# A nanobody against PqqD: side chains along a paired strand

The target was the bacterial protein PqqD: MLKSGQAFLQQRFRKDPDFVYRRIAQECLVVPIRHQVGDLNYIYVLNPVADRIWELLDGQNTVQEIRDRLLAEFKATAQEVEQDLREFLEQLVEIGGIKEA

The starting nanobody was: EVQLVESGGGLVQAGGSLRLSCAASGFTLSNYDVYWYRQAPGKEREWVAAITSGGSTNYADSVKGRFTISRDNSKNTVYLQMNSLKPEDTAVYYCNVRIILSEFIYVIYWGQGTQVTVSS

In silico complex, binder last:
Amino acid sequence: MLKSGQAFLQQRFRKDPDFVYRRIAQECLVVPIRHQVGDLNYIYVLNPVADRIWELLDGQNTVQEIRDRLLAEFKATAQEVEQDLREFLEQLVEIGGIKEA
Amino acid sequence: EVQLVESGGGLVQAGGSLRLSCAASGFTLSNYDVYWYRQAPGKEREWVAAITSGGSTNYADSVKGRFTISRDNSKNTVYLQMNSLKPEDTAVYYCNVRIILSEFIYVIYWGQGTQVTVSS
Repeated sequence: MLKSGQAFLQQRFRKDPDFVYRRIAQECLVVPIRHQVGDLNYIYVLNPVADRIWELLDGQNTVQEIRDRLLAEFKATAQEVEQDLREFLEQLVEIGGIKEA
Repeated sequence: EVQLVESGGGLVQAGGSLRLSCAASGFTLSNYDVYWYRQAPGKEREWVAAITSGGSTNYADSVKGRFTISRDNSKNTVYLQMNSLKPEDTAVYYCNVRIILSEFIYVIYWGQGTQVTVSS
């Protein structure tokens, strides 16, 4: 699903509506819901950078736009942010939390 | 495929004892820290006890000295020995494990819970 090089930076992703975000205590949670009667017994916990990426996955932002926002907000190089984005987005696709928009 | 199953709950008189089990399938429990939580009716889920992969234990103040967490790696199981039970210990007891997927995200797996009811 994830493209490479410049094509990756042009991709857009949206959250799967069966995953809901909650903040409980100091933790940012993404909870799969809706699908199963009584068999979803796990939740995903995001670190602060992942939390921000999740917020920005709105079906409208390109990966490049998300990177640029992260560069403005976090102390990191473009290369570091792009690598982090690729790694995290791959994980989100694998768990079914996002789809290409 | 990954599953945690709690058992050992039941009805017990105040002052009695129960041993809860948290059995894992689909993964090796000894690699992970394991936590017990409980949730009384109408209340938030609260942490009770933890055991690290290295065997270190920690307890909530409300249960310290009465509850003992342990693990048996040969049975892929963690136990919660609950002694000197009080009506205030009445709750559904859950175990969970946290599995790190990356620096960005980890997953928490929960069991289905087992009911503990302590009568006065």

Residues are numbered sequentially along each chain, without an antibody numbering scheme. All structures and changes in binding described here were computed, and none was measured in the lab.

The site combined a stretch of target strand, Tyr42 to Leu46, with a helical face bearing Asp84, Glu87, Phe88 and Gln91. The binder's CDR3 lay alongside that strand, its Phe104, Tyr106 and Ile108, followed by framework Trp110, forming backbone hydrogen bonds with target Asn47, Val45, Ile43 and Asn41, respectively. Each candidate was made from, and compared with, the best design so far, called the incumbent.

## Where CDR3 met the helical face

Swapping in F104Y/I105T left a much weaker predicted binder. Binder Phe104 had rested against target Asp84 and Phe88, and Ile105 against target Tyr44 and Leu46. Both substitutions brought hydroxyl groups into largely nonpolar packing, which can be costly without a hydrogen-bond partner. The candidate had no reliable pose, so that explanation remained an inference.

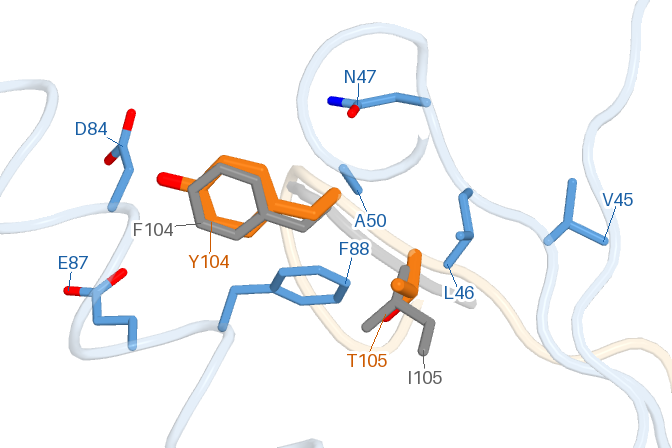
F104Y/I105T near target Leu46, Asp84 and Phe88, with old side chains in gray, new ones in orange and target residues in blue. These views use one predicted model apiece and draw its polar contacts as dashes; the text follows the consensus of the predictions, so the two can differ.

F104V/I105V rendered the binder far less potent in the prediction. Valine kept both positions hydrophobic but shortened them, perhaps leaving target Phe88 and Leu46 out of reach. With no dependable placement to inspect, the loss could not be assigned to either substitution.

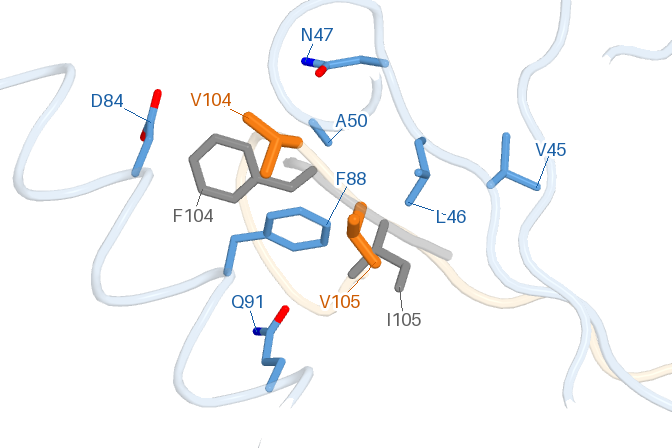
F104V/I105V beside target Leu46, Asp84 and Phe88.

## Along the strand pairing

Checked in silico, E103H/Y106W/I108V looked like a downgrade. Histidine removed the negative charge that binder Glu103 had held near target Asp84 and Glu87, in principle a relief. However, the other substitutions enlarged one side chain touching target Val45 and shortened another. The pose became uncertain, and the separate effects were unknown.

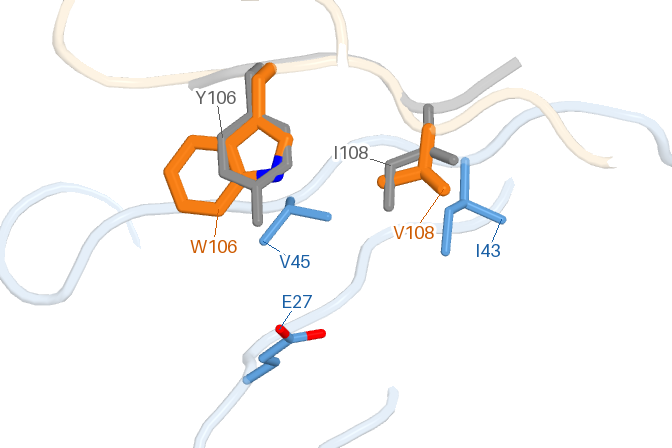
Y106W/I108V with target Glu27, Ile43 and Val45.

With I108W swapped in, the binder ended up far weaker by prediction. Binder Ile108 had bonded to the backbone of target Ile43 while its side chain lay against Ile43 and Val45. Isoleucine, branched at its beta carbon, suits a strand, and the broad indole probably fitted this spot poorly. No trustworthy pose emerged.

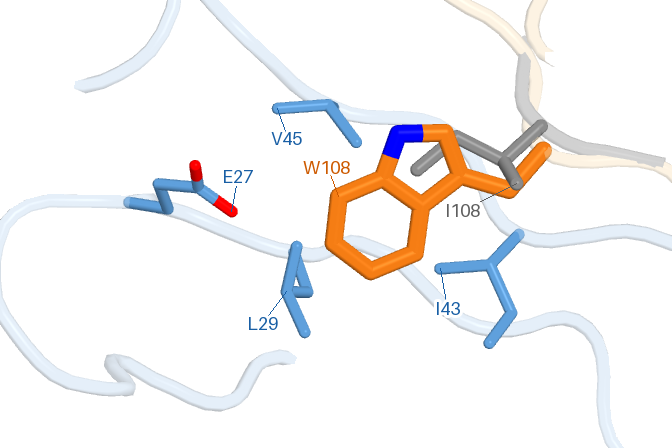
I108W among target Glu27, Leu29, Ile43 and Val45.

## The near end of CDR3

L101Y/F104I made the binder much less potent in the model. It placed a larger, more polar ring where binder Leu101 had touched target Tyr44, and a beta-branched chain where Phe104 had met target Phe88. Either shape change might have disturbed the fit, but the complex was too uncertain to tell.

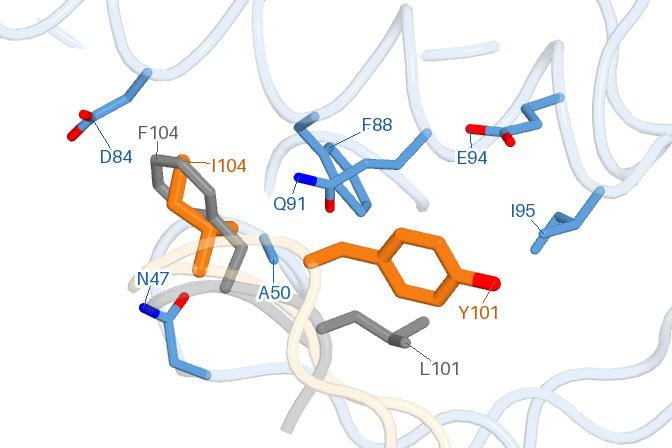
L101Y/F104I near target Asp84, Phe88, Gln91 and Ile95.

## Around target Ile43 and Val45

On computation, V107I/I108A appeared to be a step down. Binder Val107, which had lain against target Tyr42 and Tyr44, gained a carbon, while position 108 lost most of the side chain that had covered target Ile43 and Val45. Lost packing was a plausible cause, though no firm pose supported it.

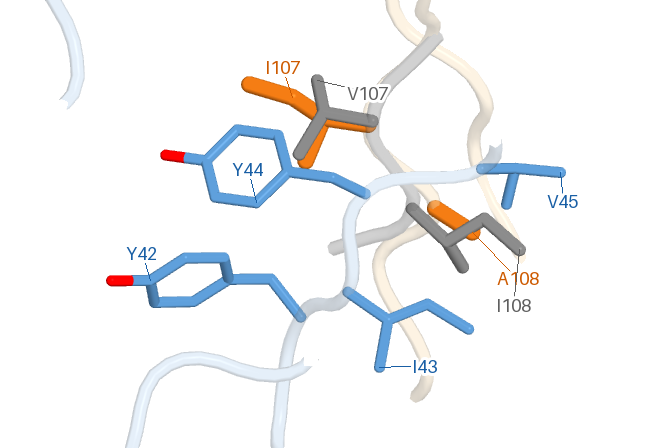
V107I/I108A along target Tyr42, Ile43, Tyr44 and Val45.

Introducing I108E gave a weaker predicted binder. Binder Glu108 kept the backbone bond to target Ile43 and still touched Ile43 and Val45, but its carboxylate sat near target Glu27. Repulsion between like charges probably contributed, showing how a substitution can preserve contacts yet bring unsuitable chemistry.

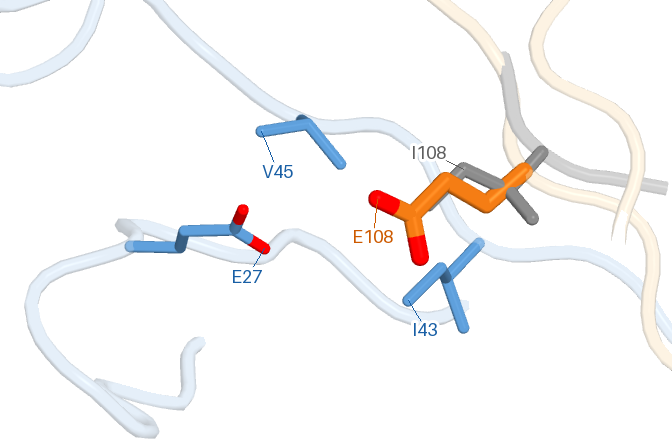
I108E with target Glu27, Ile43 and Val45.

## Between target strand and helix

I105M/Y106F rendered the binder more potent in the prediction, and this candidate became the incumbent. Binder Met105 retained isoleucine's contacts with target Tyr44 and Leu46 and also reached Phe88 and Gln91. Phe106 kept tyrosine's backbone bonding and packing with target Val45, although the salt bridge from binder Arg98 to target Glu27 disappeared. A long, flexible side chain spanning strand and helix was an attractive explanation, but the two substitutions were not tested separately.

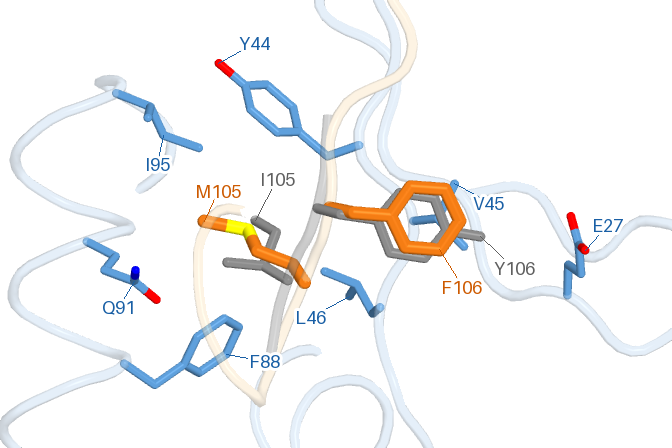
I105M/Y106F with target Tyr44, Val45, Leu46, Phe88 and Gln91.

Evaluated in silico, L101P/F104Y looked like a severe downgrade. In the incumbent, binder Leu101 touched target Tyr44 and made a backbone hydrogen bond to Gln91, while Phe104 lay against target Ala50, Asp84, Glu87 and Phe88. Proline restricts the backbone and lacks an amide hydrogen, and tyrosine again added a hydroxyl at 104. Either could have mattered, as the pose was unresolved.

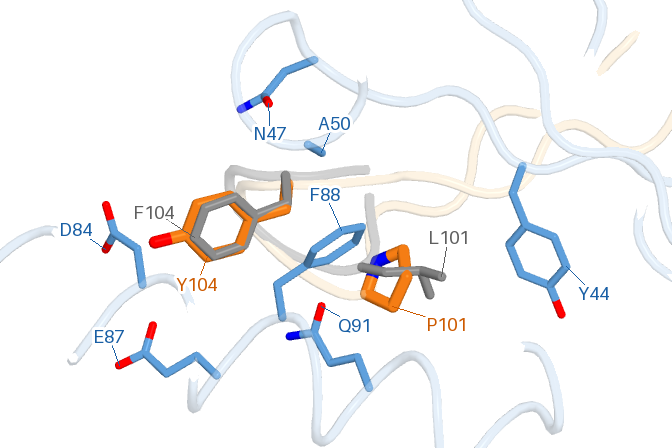
L101P/F104Y near target Tyr44, Ala50, Phe88 and Gln91.

## Beside target Tyr42

Swapping in I108F/Y109M produced a far weaker binder in the model. Binder Phe108 held the backbone bond to target Ile43 but lost isoleucine's packing on Val45. Met109 only grazed target Asn41 and Tyr42, whereas tyrosine had rested against Tyr42. Backbone pairing apparently could not compensate for poorer side-chain fit.

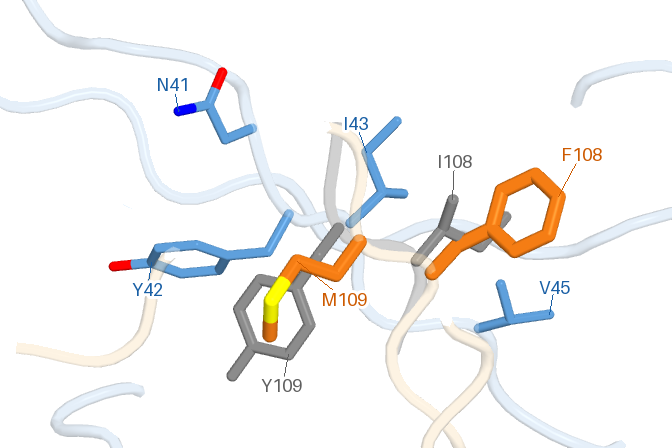
I108F/Y109M beside target Asn41, Tyr42, Ile43 and Val45.

Y109I raised the binder's predicted potency and was carried forward in the new incumbent. Binder Ile109 touched target Tyr42 just as tyrosine had, so the contacts did not explain the gain. Isoleucine's preference for an extended backbone may have helped, and an aromatic ring was evidently unnecessary here.

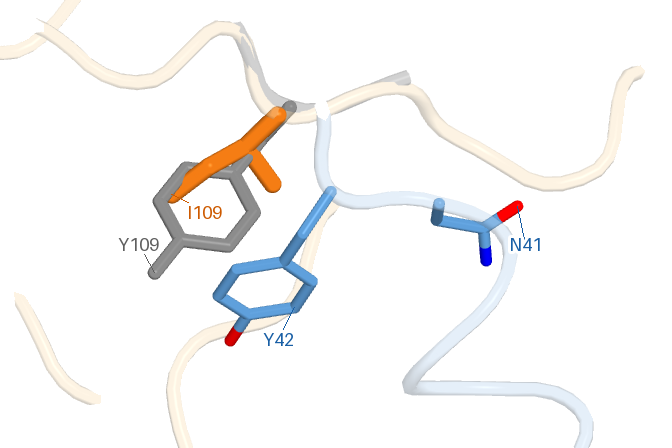
Y109I next to target Asn41 and Tyr42.

## Across the helical face and target Tyr44

Checked computationally, S102T/F104L/I109V looked like an upgrade, and all three substitutions passed into the incumbent. Binder Thr102 exchanged serine's hydrogen bond to target Gln91 for packing against Glu87 and Gln91. Leu104 kept the backbone bond to target Asn47 and contact with Asp84 and Phe88, gave up Glu87, and added packing on Asn47 and Val49. Val109 stayed against target Tyr42.

Neighbouring binder residues adjusted too. Met105 reached target Leu92, Leu101 traded its backbone bond to Gln91 for packing, and Glu103 no longer lay close to target Glu87. Closer nonpolar fit and less repulsion may both have helped, but no single substitution could be credited.

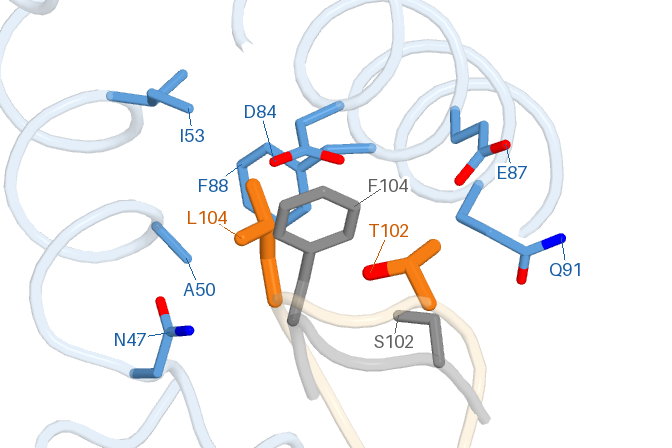
S102T/F104L with target Asn47, Asp84, Glu87, Phe88 and Gln91.

Putting in M105G/V107L left the binder much weaker by prediction. Glycine removed the side chain that had spanned target Tyr44, Leu46, Phe88 and Leu92, and it would also loosen the backbone. Leucine altered the shape presented to target Tyr42 and Tyr44. The model found no convincing placement.

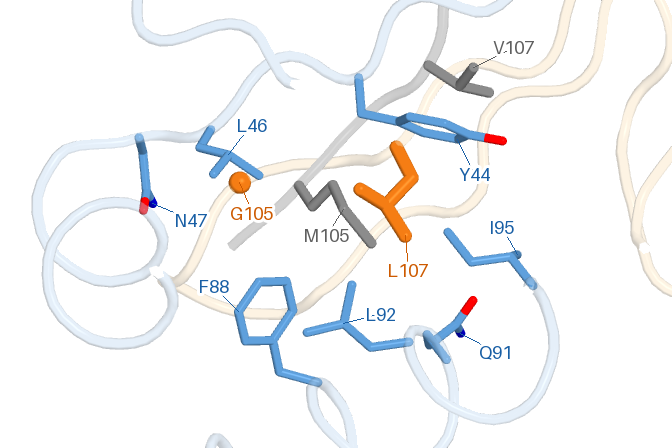
M105G/V107L near target Tyr44, Leu46, Phe88 and Leu92.

L104F/M105G rendered the binder far less potent in the computation, again without a settled pose. Phenylalanine, replacing the leucine against target Val49 and Phe88, had been tolerated in earlier incumbents. Suspicion therefore fell mainly on the missing methionine, though this pair did not isolate it.

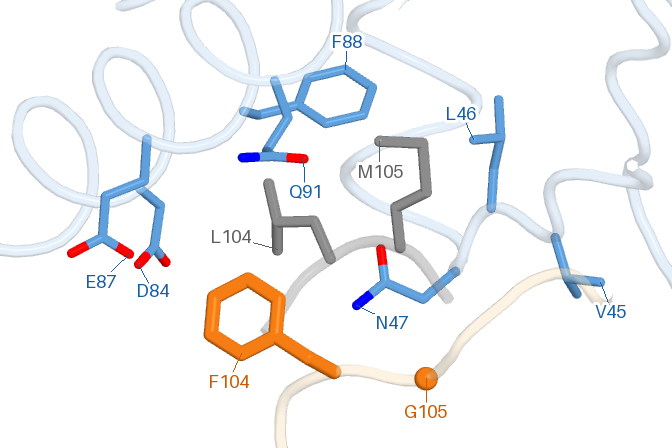
L104F/M105G laid onto the earlier design's pose, with target Leu46, Asn47, Asp84 and Phe88.

In silico, M105I/V107I looked like a major downgrade. Isoleucine at binder position 105 had not reached target Phe88 or Leu92 in the starting design, so restoring it probably sacrificed those contacts. The extra carbon at 107 might also have crowded target Tyr42 and Tyr44. An unreliable pose left both ideas unconfirmed.

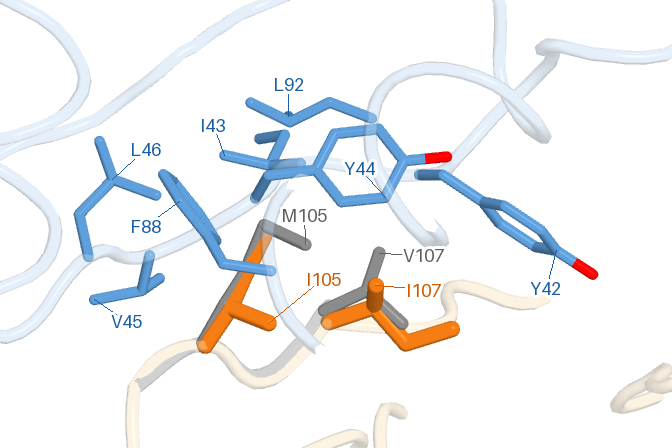
M105I/V107I with target Tyr42, Tyr44, Leu46, Phe88 and Leu92.

With L101S swapped in, the predicted binder ended up far weaker. Binder Ser101 formed a hydrogen bond to target Gln91 but lost leucine's packing on Tyr44 and Gln91. Binder Thr102 also lost touch with target Glu87, and Met105 with Leu92. This single substitution suggested that Leu101 supported its neighbours' packing, which a new hydrogen bond could not replace.

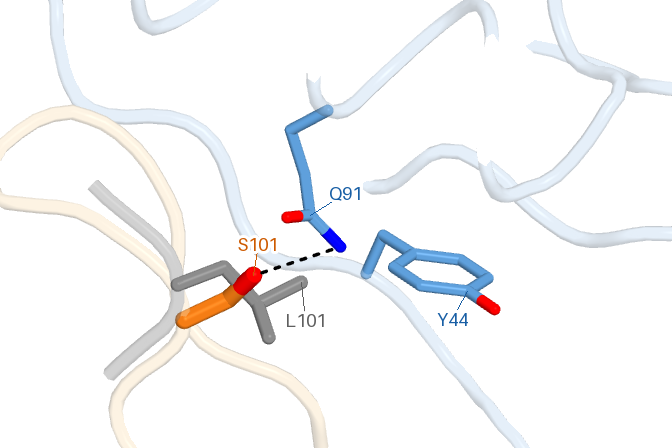
L101S beside target Tyr44 and Gln91.

T102S/M105I/V109Y sharply lowered the binder's modelled potency. All three restored starting residues, undoing the threonine against target Glu87 and Gln91, the methionine reaching Phe88 and Leu92, and the compact side chain on Tyr42. No pose was secure, but the result agreed with the earlier gains.

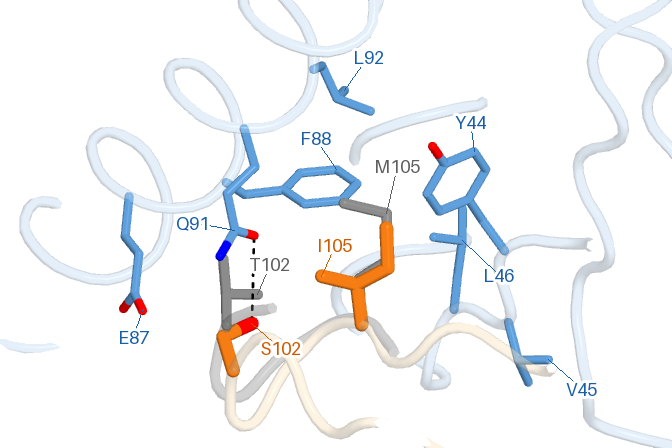
T102S/M105I with target Tyr44, Leu46, Glu87, Phe88 and Gln91.

## The interface as a whole

The best design overall carried S102T/F104L/I105M/Y106F/Y109V: EVQLVESGGGLVQAGGSLRLSCAASGFTLSNYDVYWYRQAPGKEREWVAAITSGGSTNYADSVKGRFTISRDNSKNTVYLQMNSLKPEDTAVYYCNVRIILTELMFVIVWGQGTQVTVSS

It was predicted to bind far better than the starting nanobody, with a confidently modelled interface. The backbone pairing persisted, and binder framework residues Glu1 and Val2 also made hydrogen bonds to target Tyr42.

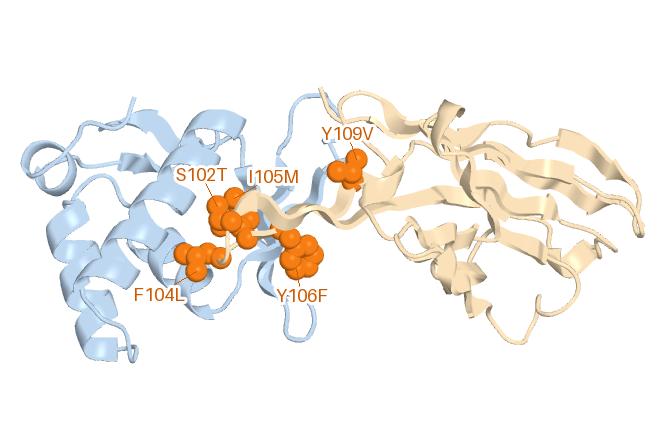
The final complex, with target in pale blue, binder in pale orange and side chains differing from the start as orange spheres.

The predictions favored a CDR3 paired along target Asn41 to Asn47 and carrying hydrophobic side chains of closely matched shape. Toward the helix, they favored binder Leu101 against target Tyr44 and Gln91, Leu104 against Val49 and Phe88, and a long, flexible Met105 reaching from Tyr44 and Leu46 to Phe88 and Leu92. Along the strand, they favored Ile108 against target Val45 and compact, beta-branched residues at 107 and 109 beside Tyr42. Thr102 and Phe106 belonged to improved candidates, though their individual contributions were unknown.

The clearest things to avoid, by prediction, were a small polar residue at 101 and either great bulk or a negative charge at 108, near target Glu27. Candidates with tyrosine or beta-branched residues at 104, shorter residues in place of Met105, or larger residues at 107 also fared poorly, although always alongside other substitutions.